# Designing a minibinder for a charged and aromatic site on an integrase

How does a small protein grip a surface where charges and aromatic rings lie side by side? Charged groups give up water reluctantly unless they find polar partners, while rings offer broad faces for nonpolar packing. Our site, on an integrase from Hyphomicrobiales, mixes lysines and arginines with acidic residues, tyrosines and a tryptophan.

The target sequence, possibly one domain of the protein: MPEYWAVKGTLSEREIGKLLAACAQTRYPARNRAIVLLACDAGLTPKEISGLRRFAVQTDDGLVGDHISLAGKKGKYLKPRRIPLAPNGRLKRALIEVLESFPGSPNDPLIVSERALFGDREGDLPGISVYQEMRPTSIGYVLWKLADKARVSMDGGRDARRTFIVRAGRTMKQVGGTARDVQALAGHRSLETTQRLLEADWKAQTRAIRALFDPSPEDA

The starting 67-residue minibinder: SSASSSSKEVVRSVAKDLADKFDSSDDEDGDVPSVEEVQKIVEETAKKLGLSKEETSEILDEVYLYP

Structure prediction before any mutation:
Amino acid sequence: MPEYWAVKGTLSEREIGKLLAACAQTRYPARNRAIVLLACDAGLTPKEISGLRRFAVQTDDGLVGDHISLAGKKGKYLKPRRIPLAPNGRLKRALIEVLESFPGSPNDPLIVSERALFGDREGDLPGISVYQEMRPTSIGYVLWKLADKARVSMDGGRDARRTFIVRAGRTMKQVGGTARDVQALAGHRSLETTQRLLEADWKAQTRAIRALFDPSPEDA
Amino acid sequence: SSASSSSKEVVRSVAKDLADKFDSSDDEDGDVPSVEEVQKIVEETAKKLGLSKEETSEILDEVYLYP
């Protein structure tokens, strides 16, 4: 996809690539790549990323499966859903890498805090059963630091999730899907919420086309 | 420049308070303060209290990365 037409509040593939490259300059690149890709390629919010357990991405034998299982929040804002993983996609590879980086039980957090990696808890060994999940603000902070380091303009996890939803909307038409299929991936309770994002994307595309092919002197 | 330990503790407390508010919000699609807005508030507070950008970054890492 041409990156010249990035919608306001969404990321281009080049920008996502810059975020991923910046992860290599952090203490925990595998974790941080997973954070970026859970937001951009699966549309998870920081709260959903924070709450992921290892079993949410695993088959019964502990391997990364073909989807992410999201139980949803206790009846509030996002519905339970499954998000498919492309078999050879970068998100699935990132999840494999995270699971290999930190041994754990199925009910342990998938995305762990920096403290767990230092292993300074009384009586505990690093990487053993006492992992603490990252809080949602910490996940947002990681995204902000990566964006700052990579010189990417991004409003944290909001822009990354919006990127997923918008791209799903564009692709869904090509595969015969509807806005309700996008709603299902996003977990929105109301179809109207999904439709507002897709309409905003259409308006942004219209503005870009007009700026390119029908500019006025004041608009140029 | 070096700020007093009292000033650093104030900034640390503000960062923790903002994180608690962000984590407890119920809005999933962006009608709450963004993480970027949270960072700006902490940075403004730190600047008013005489912290350098480096000192502020160290506190944010401590509070958000090494809880």
């Amino acid at each position: 996809m041409p990156e010249y037409w990035a919608v306001k509040g969404t990321l281009s593939e080049r920008e996502i690539g810059k975020l991923l490259a910046a992860c290599a300059q952090t203490r925990y690149p595998a974790r941080n790549r997973a954070i970026v890709l859970l937001a951009c390629d699966a549309g998870l919010t920081p709260k959903e990323i924070s709450g992921l357990r290892r079993f949410a991405v695993q088959t019964d034998d502990g391997l990364v499966g073909d989807h992410i299982s999201l139980a949803g929040k206790k009846g509030k804002y996002l519905k339970p859903r499954r998000i498919p993983l492309a078999p050879n996609g970068r998100l699935k590879r990132a999840l494999i890498e995270v699971l290999e980086s930190f041994p754990g039980s199925p009910n342990d957090p998938l995305i762990v805090s920096e403290r767990a990696l230092f292993g300074d808890r009384e009586g505990d060994l690093p990487g053993i059963s006492v992992y603490q999940e990252m809080r949602p603000t910490s996940i947002g902070y990681v995204l902000w630091k990566l964006a700052d380091k990579a010189r990417v303009s991004m409003d944290g996890g909001r822009d990354a999730r919006r990127t997923f939803i918008v791209r799903a909307g564009r692709t869904m038409k090509q595969v015969g899907g509807t806005a309700r299929d996008v709603q299902a991936l996003a977990g929105h309770r109301s179809l109207e919420t999904t439709q507002r994002l897709l309409e905003a994307d259409w308006k942004a595309q219209t503005r870009a086309i007009r700026a390119l092919f029908d500019p006025s002197p004041e608009d140029a | 420049s070096s700020a007093s330990s009292s000033s650093k503790e104030v900034v640390r407390s503000v960062a923790k308070d903002l994180a608690d508010k962000f984590d407890s919000s119920d809005d999933e699609d962006g009608d709450v303060p963004s993480v970027e807005e949270v960072q700006k508030i902490v940075e403004e507070t730190a600047k008013k209290l005489g912290l350098s950008k480096e000192e502020t970054s160290e506190i944010l890492d401590e509070v958000y990365l090494y809880p």

Every structure and binding outcome here is a prediction, with no experimental affinity measurement behind it. Each variant carries one or more swaps in the binder and is compared with the template, the best design so far. Integrase residues are always marked as the target's; all others belong to the binder.

## 1. Gly30Glu + Glu36Asp

This variant is predicted to bind better and becomes the template. The backbone of loop residue Gly30 hydrogen-bonds to target Arg158, whereas Glu30 finds no lasting partner. In helix 2, the shorter Asp36 trades packing against target Trp144 for target Asp155, whose like charge remains close. Elsewhere, Phe22 and Asp27 gain hydrogen bonds to target Lys47 and Thr45, respectively. Neither swap can be credited alone.

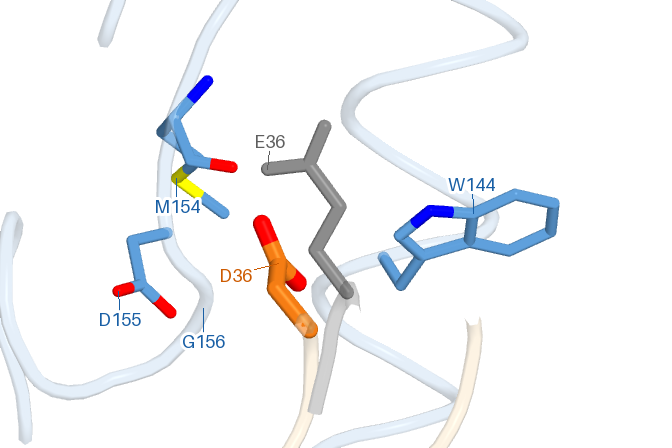
Glu36Asp, with the old side chain gray, the new one orange, and target Trp144, Met154, Asp155 and Gly156 blue. Only one of the repeated predictions is pictured each time, with dashes for its possible hydrogen bonds; the discussion ignores those that don't recur across predictions.

## 2. Ala19Trp + Glu28Gln

Predicted affinity falls sharply, and the template stays. Ala19, in helix 1, rests against target Thr137. Tryptophan also reaches target Arg135, but the backbone hydrogen bond to target Thr137 disappears, as does that from Phe22 to target Lys47. Loop position 28 only grazes the target either way. The bulky indole may displace the helix, though the paired swaps leave this uncertain.

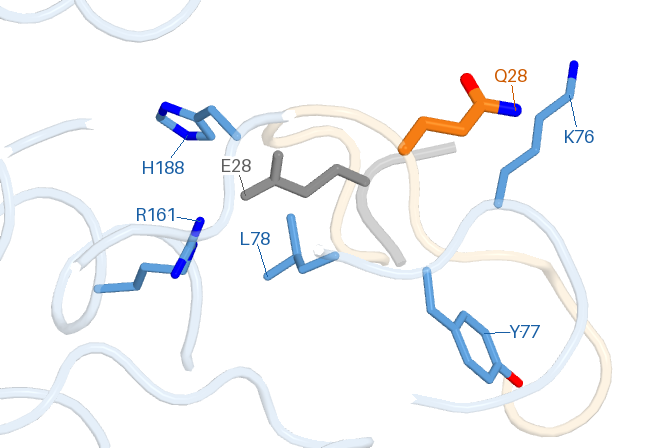
Glu28Gln near target Lys76, Tyr77 and Leu78.

## 3. Glu43Leu

Predicted affinity rises, and Leu43 is carried forward. On helix 2, glutamate hardly reaches target Trp144, while leucine packs against it. A nonpolar side chain probably suits the indole because it covers the ring without burying a charge. Glu37 also gains a salt bridge to target Arg158.

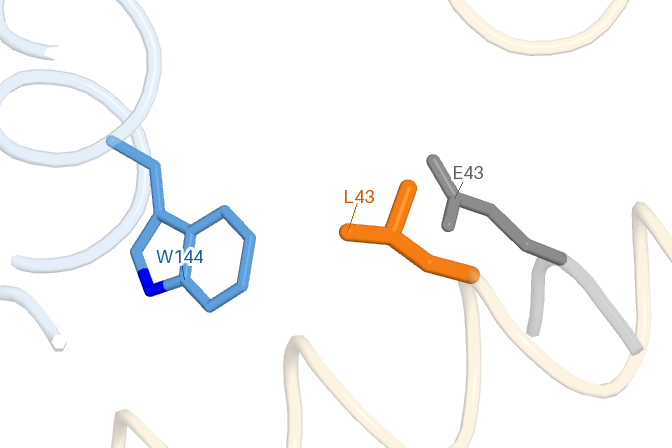
Glu43Leu beside target Trp144.

## 4. Asp27Met + Glu28Asp

The pair is predicted to bind worse and is dropped. Loop position 27 lies against target Tyr77 with either side chain. Glu28 in this template packs along target Thr45, Pro46 and Lys47 and forms hydrogen bonds there; Asp28 merely brushes target Tyr77 and Leu78. The cost could come from either swap.

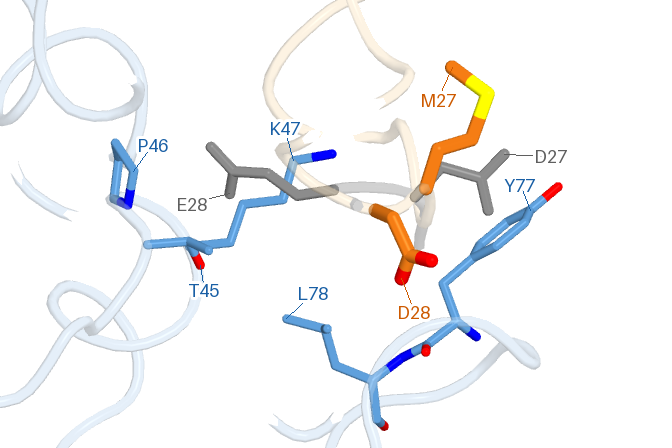
Asp27Met + Glu28Asp with target Thr45, Pro46, Lys47, Tyr77 and Leu78.

## 5. Asp29Ile

By the model, this variant is less likely to bind, so Asp29 stays. The aspartate leans on target Tyr77, but isoleucine makes no stable contact, and neighbouring Glu28 loses its packing against target Thr45. A branched hydrocarbon may be a poor fit for a polar loop facing a largely basic surface.

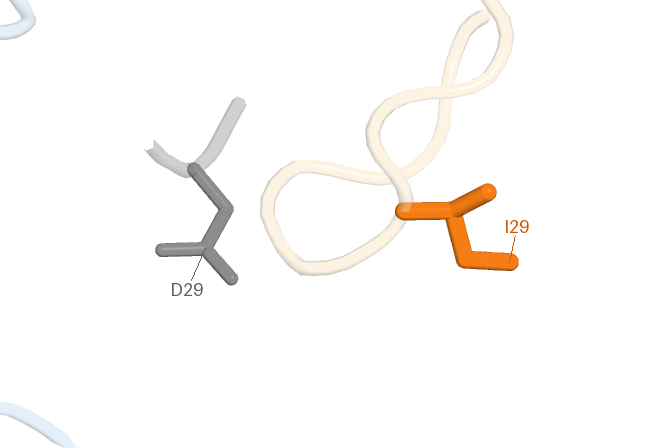
Asp29Ile, with the old binder overlaid on the new pose and no target residue near enough to draw.

## 6. Ser25Pro

Predicted affinity decreases steeply, and the swap is discarded. Loop residue Ser25 hydrogen-bonds to target Lys47 through both backbone and side chain; proline keeps neither bond. Although the Ser24 backbone picks up that lysine, Phe22 loses its packing against target Lys47 and Pro136. Proline lacks a hydroxyl and restricts the backbone, so it probably disturbs the neighbouring segment too.

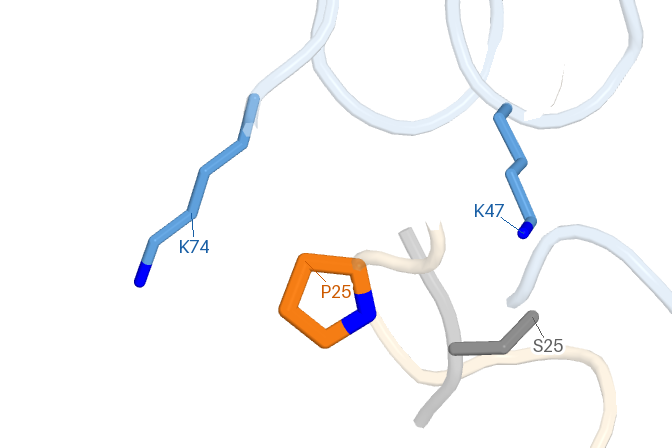
Ser25Pro near target Lys47 and Lys74.

## 7. Asp20Glu

The variant is predicted to bind worse, leaving the template unchanged. Asp20, on helix 1, forms a salt bridge with target Arg135. Glutamate carries the same charge one methylene farther out and holds no steady contact. Conserving charge need not conserve an interaction, although the lost bridge may not itself explain the decline.

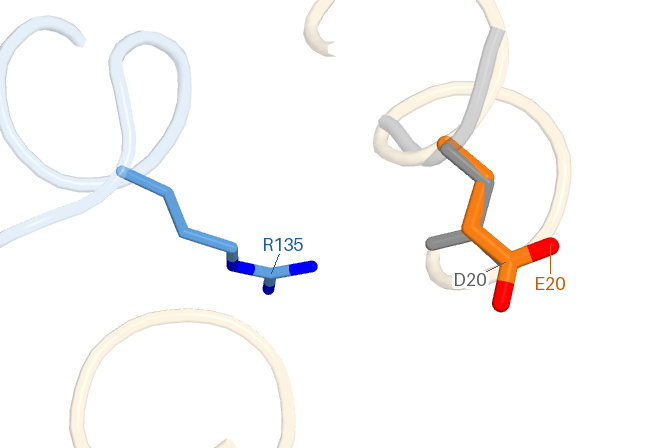
Asp20Glu beside target Arg135.

## 8. Asp36Asn + Lys40Arg + Leu65Pro

Predicted affinity falls a long way, and none of these swaps is kept. In helix 2, Asp36 hydrogen-bonds to the backbone of target Gly157 and Arg158, whereas Asn36 bonds to that of target Met154. Arg40 loses the salt bridge that Lys40 makes with target Asp155. In helix 3, position 65 leaves target Glu114 and Tyr141 for target Arg115. The binder as a whole shifts, and no single swap can be blamed.

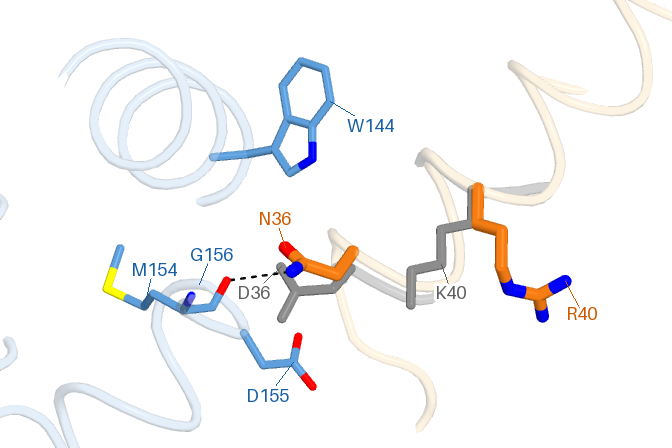
Asp36Asn + Lys40Arg near target Trp144, Met154, Asp155 and Gly156, with the old binder overlaid on the new pose.

## 9. Ala19Leu

This variant is predicted to bind far worse, so alanine remains. Both side chains touch target Thr137, but with leucine, Phe22 loses its hold on target Lys47 and Asp23 stops packing against target Arg135. Together with the earlier tryptophan variant, this suggests that helix 1 needs a small residue here to seat its neighbours.

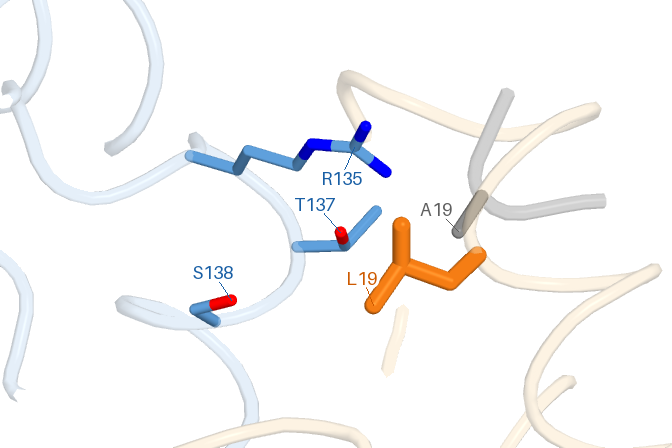
Ala19Leu with target Arg135, Thr137 and Ser138.

## 10. Asp26Leu

Predicted affinity decreases, and the template keeps Asp26. This loop aspartate packs against target Tyr77, while leucine only skims that ring and target Lys47. The added hydrocarbon gains no packing, and removing a negative charge near a target lysine may cost some attraction.

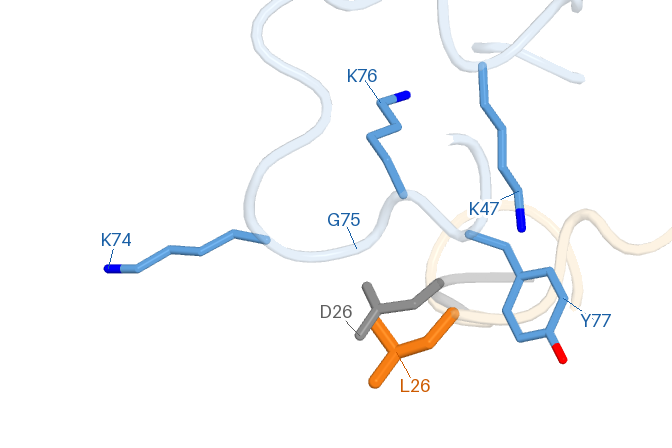
Asp26Leu among target Lys47, Lys74, Lys76 and Tyr77.

## 11. Asp36Lys + Gln39Ala

Predicted affinity is about the same, and the template stands. Lys36 gives up the aspartate's hydrogen bonds but packs against target Trp144 and Asp155, bonding to the latter backbone to backbone. Also in helix 2, Ala39 keeps glutamine's contact with target Trp144 but loses target Tyr141. A gain may offset a loss, or both swaps may matter little.

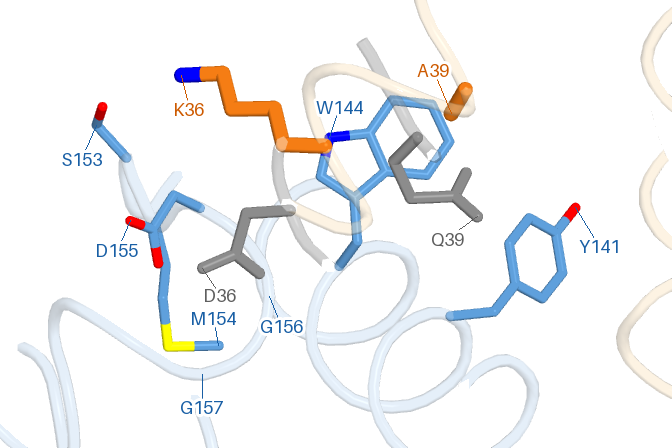
Asp36Lys + Gln39Ala with target Tyr141, Trp144 and Asp155.

## 12. Gln39Phe

Predicted affinity increases, and Phe39 enters the template. Glutamine already touches target Tyr141 and Trp144; phenylalanine keeps both and extends to target Thr137 and Gly140. Glycine leaves room on the target helix, and a flat ring plausibly fills that space between aromatic neighbours. The gain comes despite lost salt bridges from Glu37 to target Arg158 and from Lys40 to target Asp155.

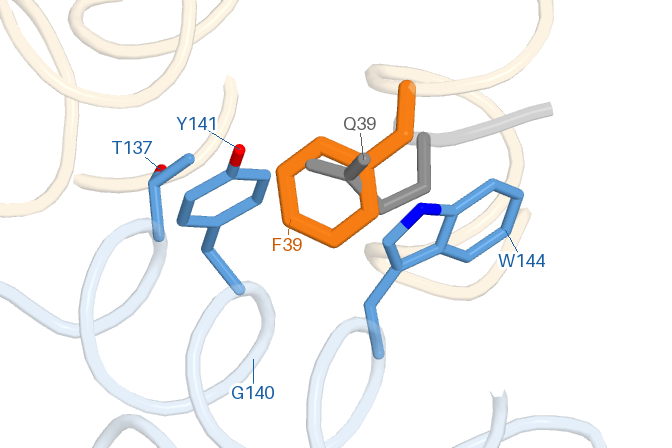
Gln39Phe with target Thr137, Gly140, Tyr141 and Trp144.

## 13. Phe22Met

The model makes this variant much less likely to bind, and Phe22 is retained. From helix 1, phenylalanine packs against target Lys47 and Pro136 while its backbone hydrogen-bonds to the lysine. Methionine manages only a glancing contact with target Thr137, and Ser25 also loses a hydrogen bond to target Lys47. The rigid ring seems to organize this patch in a way that a flexible chain cannot.

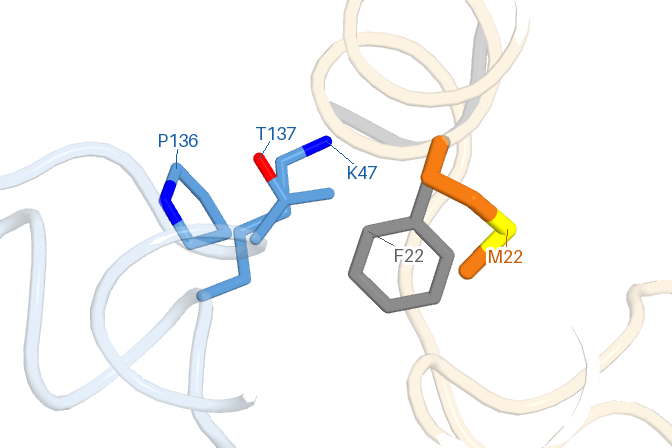
Phe22Met near target Lys47, Pro136 and Thr137.

## 14. Asp27Asn

Predicted affinity is essentially unchanged, so Asp27 stays. The aspartate hydrogen-bonds to target Thr45 and packs against it and target Lys47, but sits near the like charge of target Glu48. Asparagine only brushes target Lys47 and Tyr77. Relief of repulsion may balance the lost contacts.

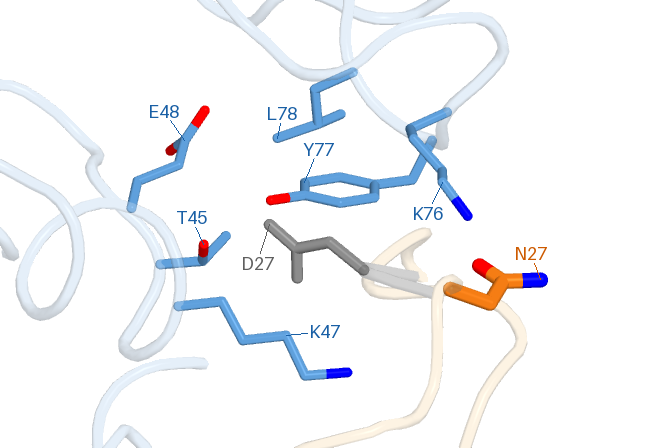
Asp27Asn with target Thr45, Lys47, Glu48 and Tyr77.

## 15. Glu28Gly + Leu60Met + Tyr66Arg

This combination is predicted to bind better and becomes the template. Position 28 has only marginal contacts before and after. Met60, in helix 3, packs against target Tyr141 as leucine does, and loop residue Arg66 scarcely meets target Glu114, against which the tyrosine rests. These contacts do not explain the gain, and no swap is isolated.

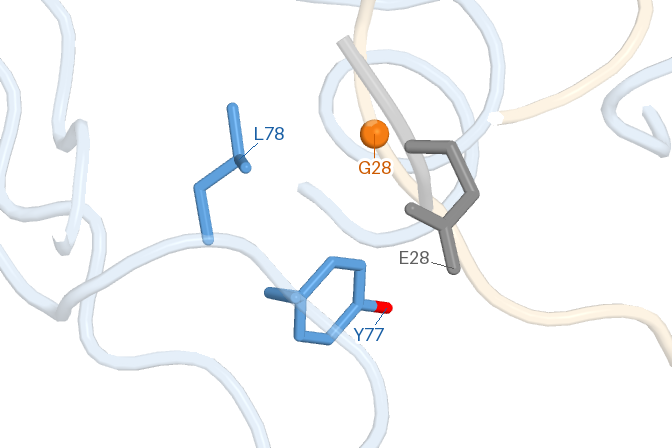
Glu28Gly near target Tyr77 and Leu78.

## 16. Asp20Leu

Predicted affinity holds roughly level, and the swap is not adopted. Leucine replaces the salt bridge to target Arg135 with a faint contact. Asp23 stops packing against that arginine, while Asp29 gains packing against target Arg161. The bridge therefore appears dispensable in this template, so its loss alone is a poor explanation for the Asp20Glu result.

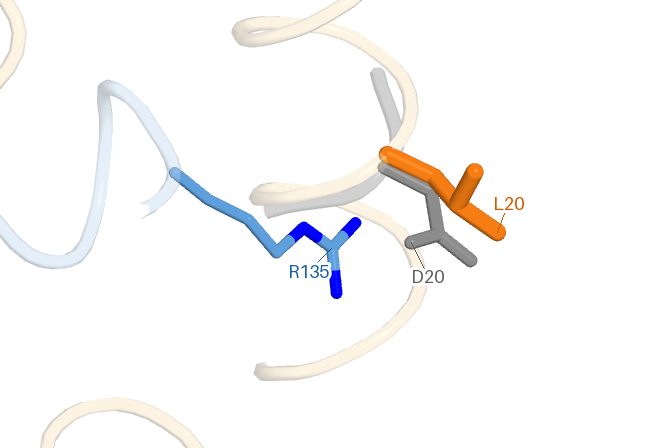
Asp20Leu beside target Arg135.

## The final design and what the target wants

The best design is variant 15, which is predicted to bind far better than the start and has a confidently modelled interface. It carries Glu28Gly + Gly30Glu + Glu36Asp + Gln39Phe + Glu43Leu + Leu60Met + Tyr66Arg.

Its sequence: SSASSSSKEVVRSVAKDLADKFDSSDDGDEDVPSVDEVFKIVLETAKKLGLSKEETSEIMDEVYLRP

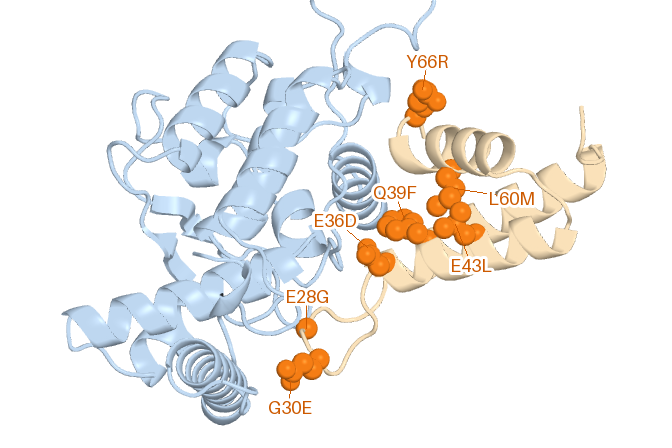
The final complex, with the target pale blue, the binder pale orange and side chains that differ from the start as orange spheres.

The predictions favor nonpolar cover for the target's aromatic patch: a ring at binder position 39, over target Gly140, Tyr141 and Trp144, and leucine at 43, against that tryptophan. Met60, Tyr64 and Leu65 also surround target Tyr141, although their separate contributions are untested.

On helix 1, they favor a small residue at 19 and phenylalanine at 22, beside Asp23, which engages target Arg135 and Thr137. In the following loop they favor serine at 25, hydrogen-bonded to target Lys47, and aspartates at 26 and 29. In the final model, Asp29 pairs with target Arg161 and Glu30 with target Arg196. Position 20 tolerates leucine, and position 27 asparagine.

The swaps to avoid, by the model, are bulk at 19, glutamate at 20, methionine at 22, proline at 25, and branched hydrocarbons at 26 or 29.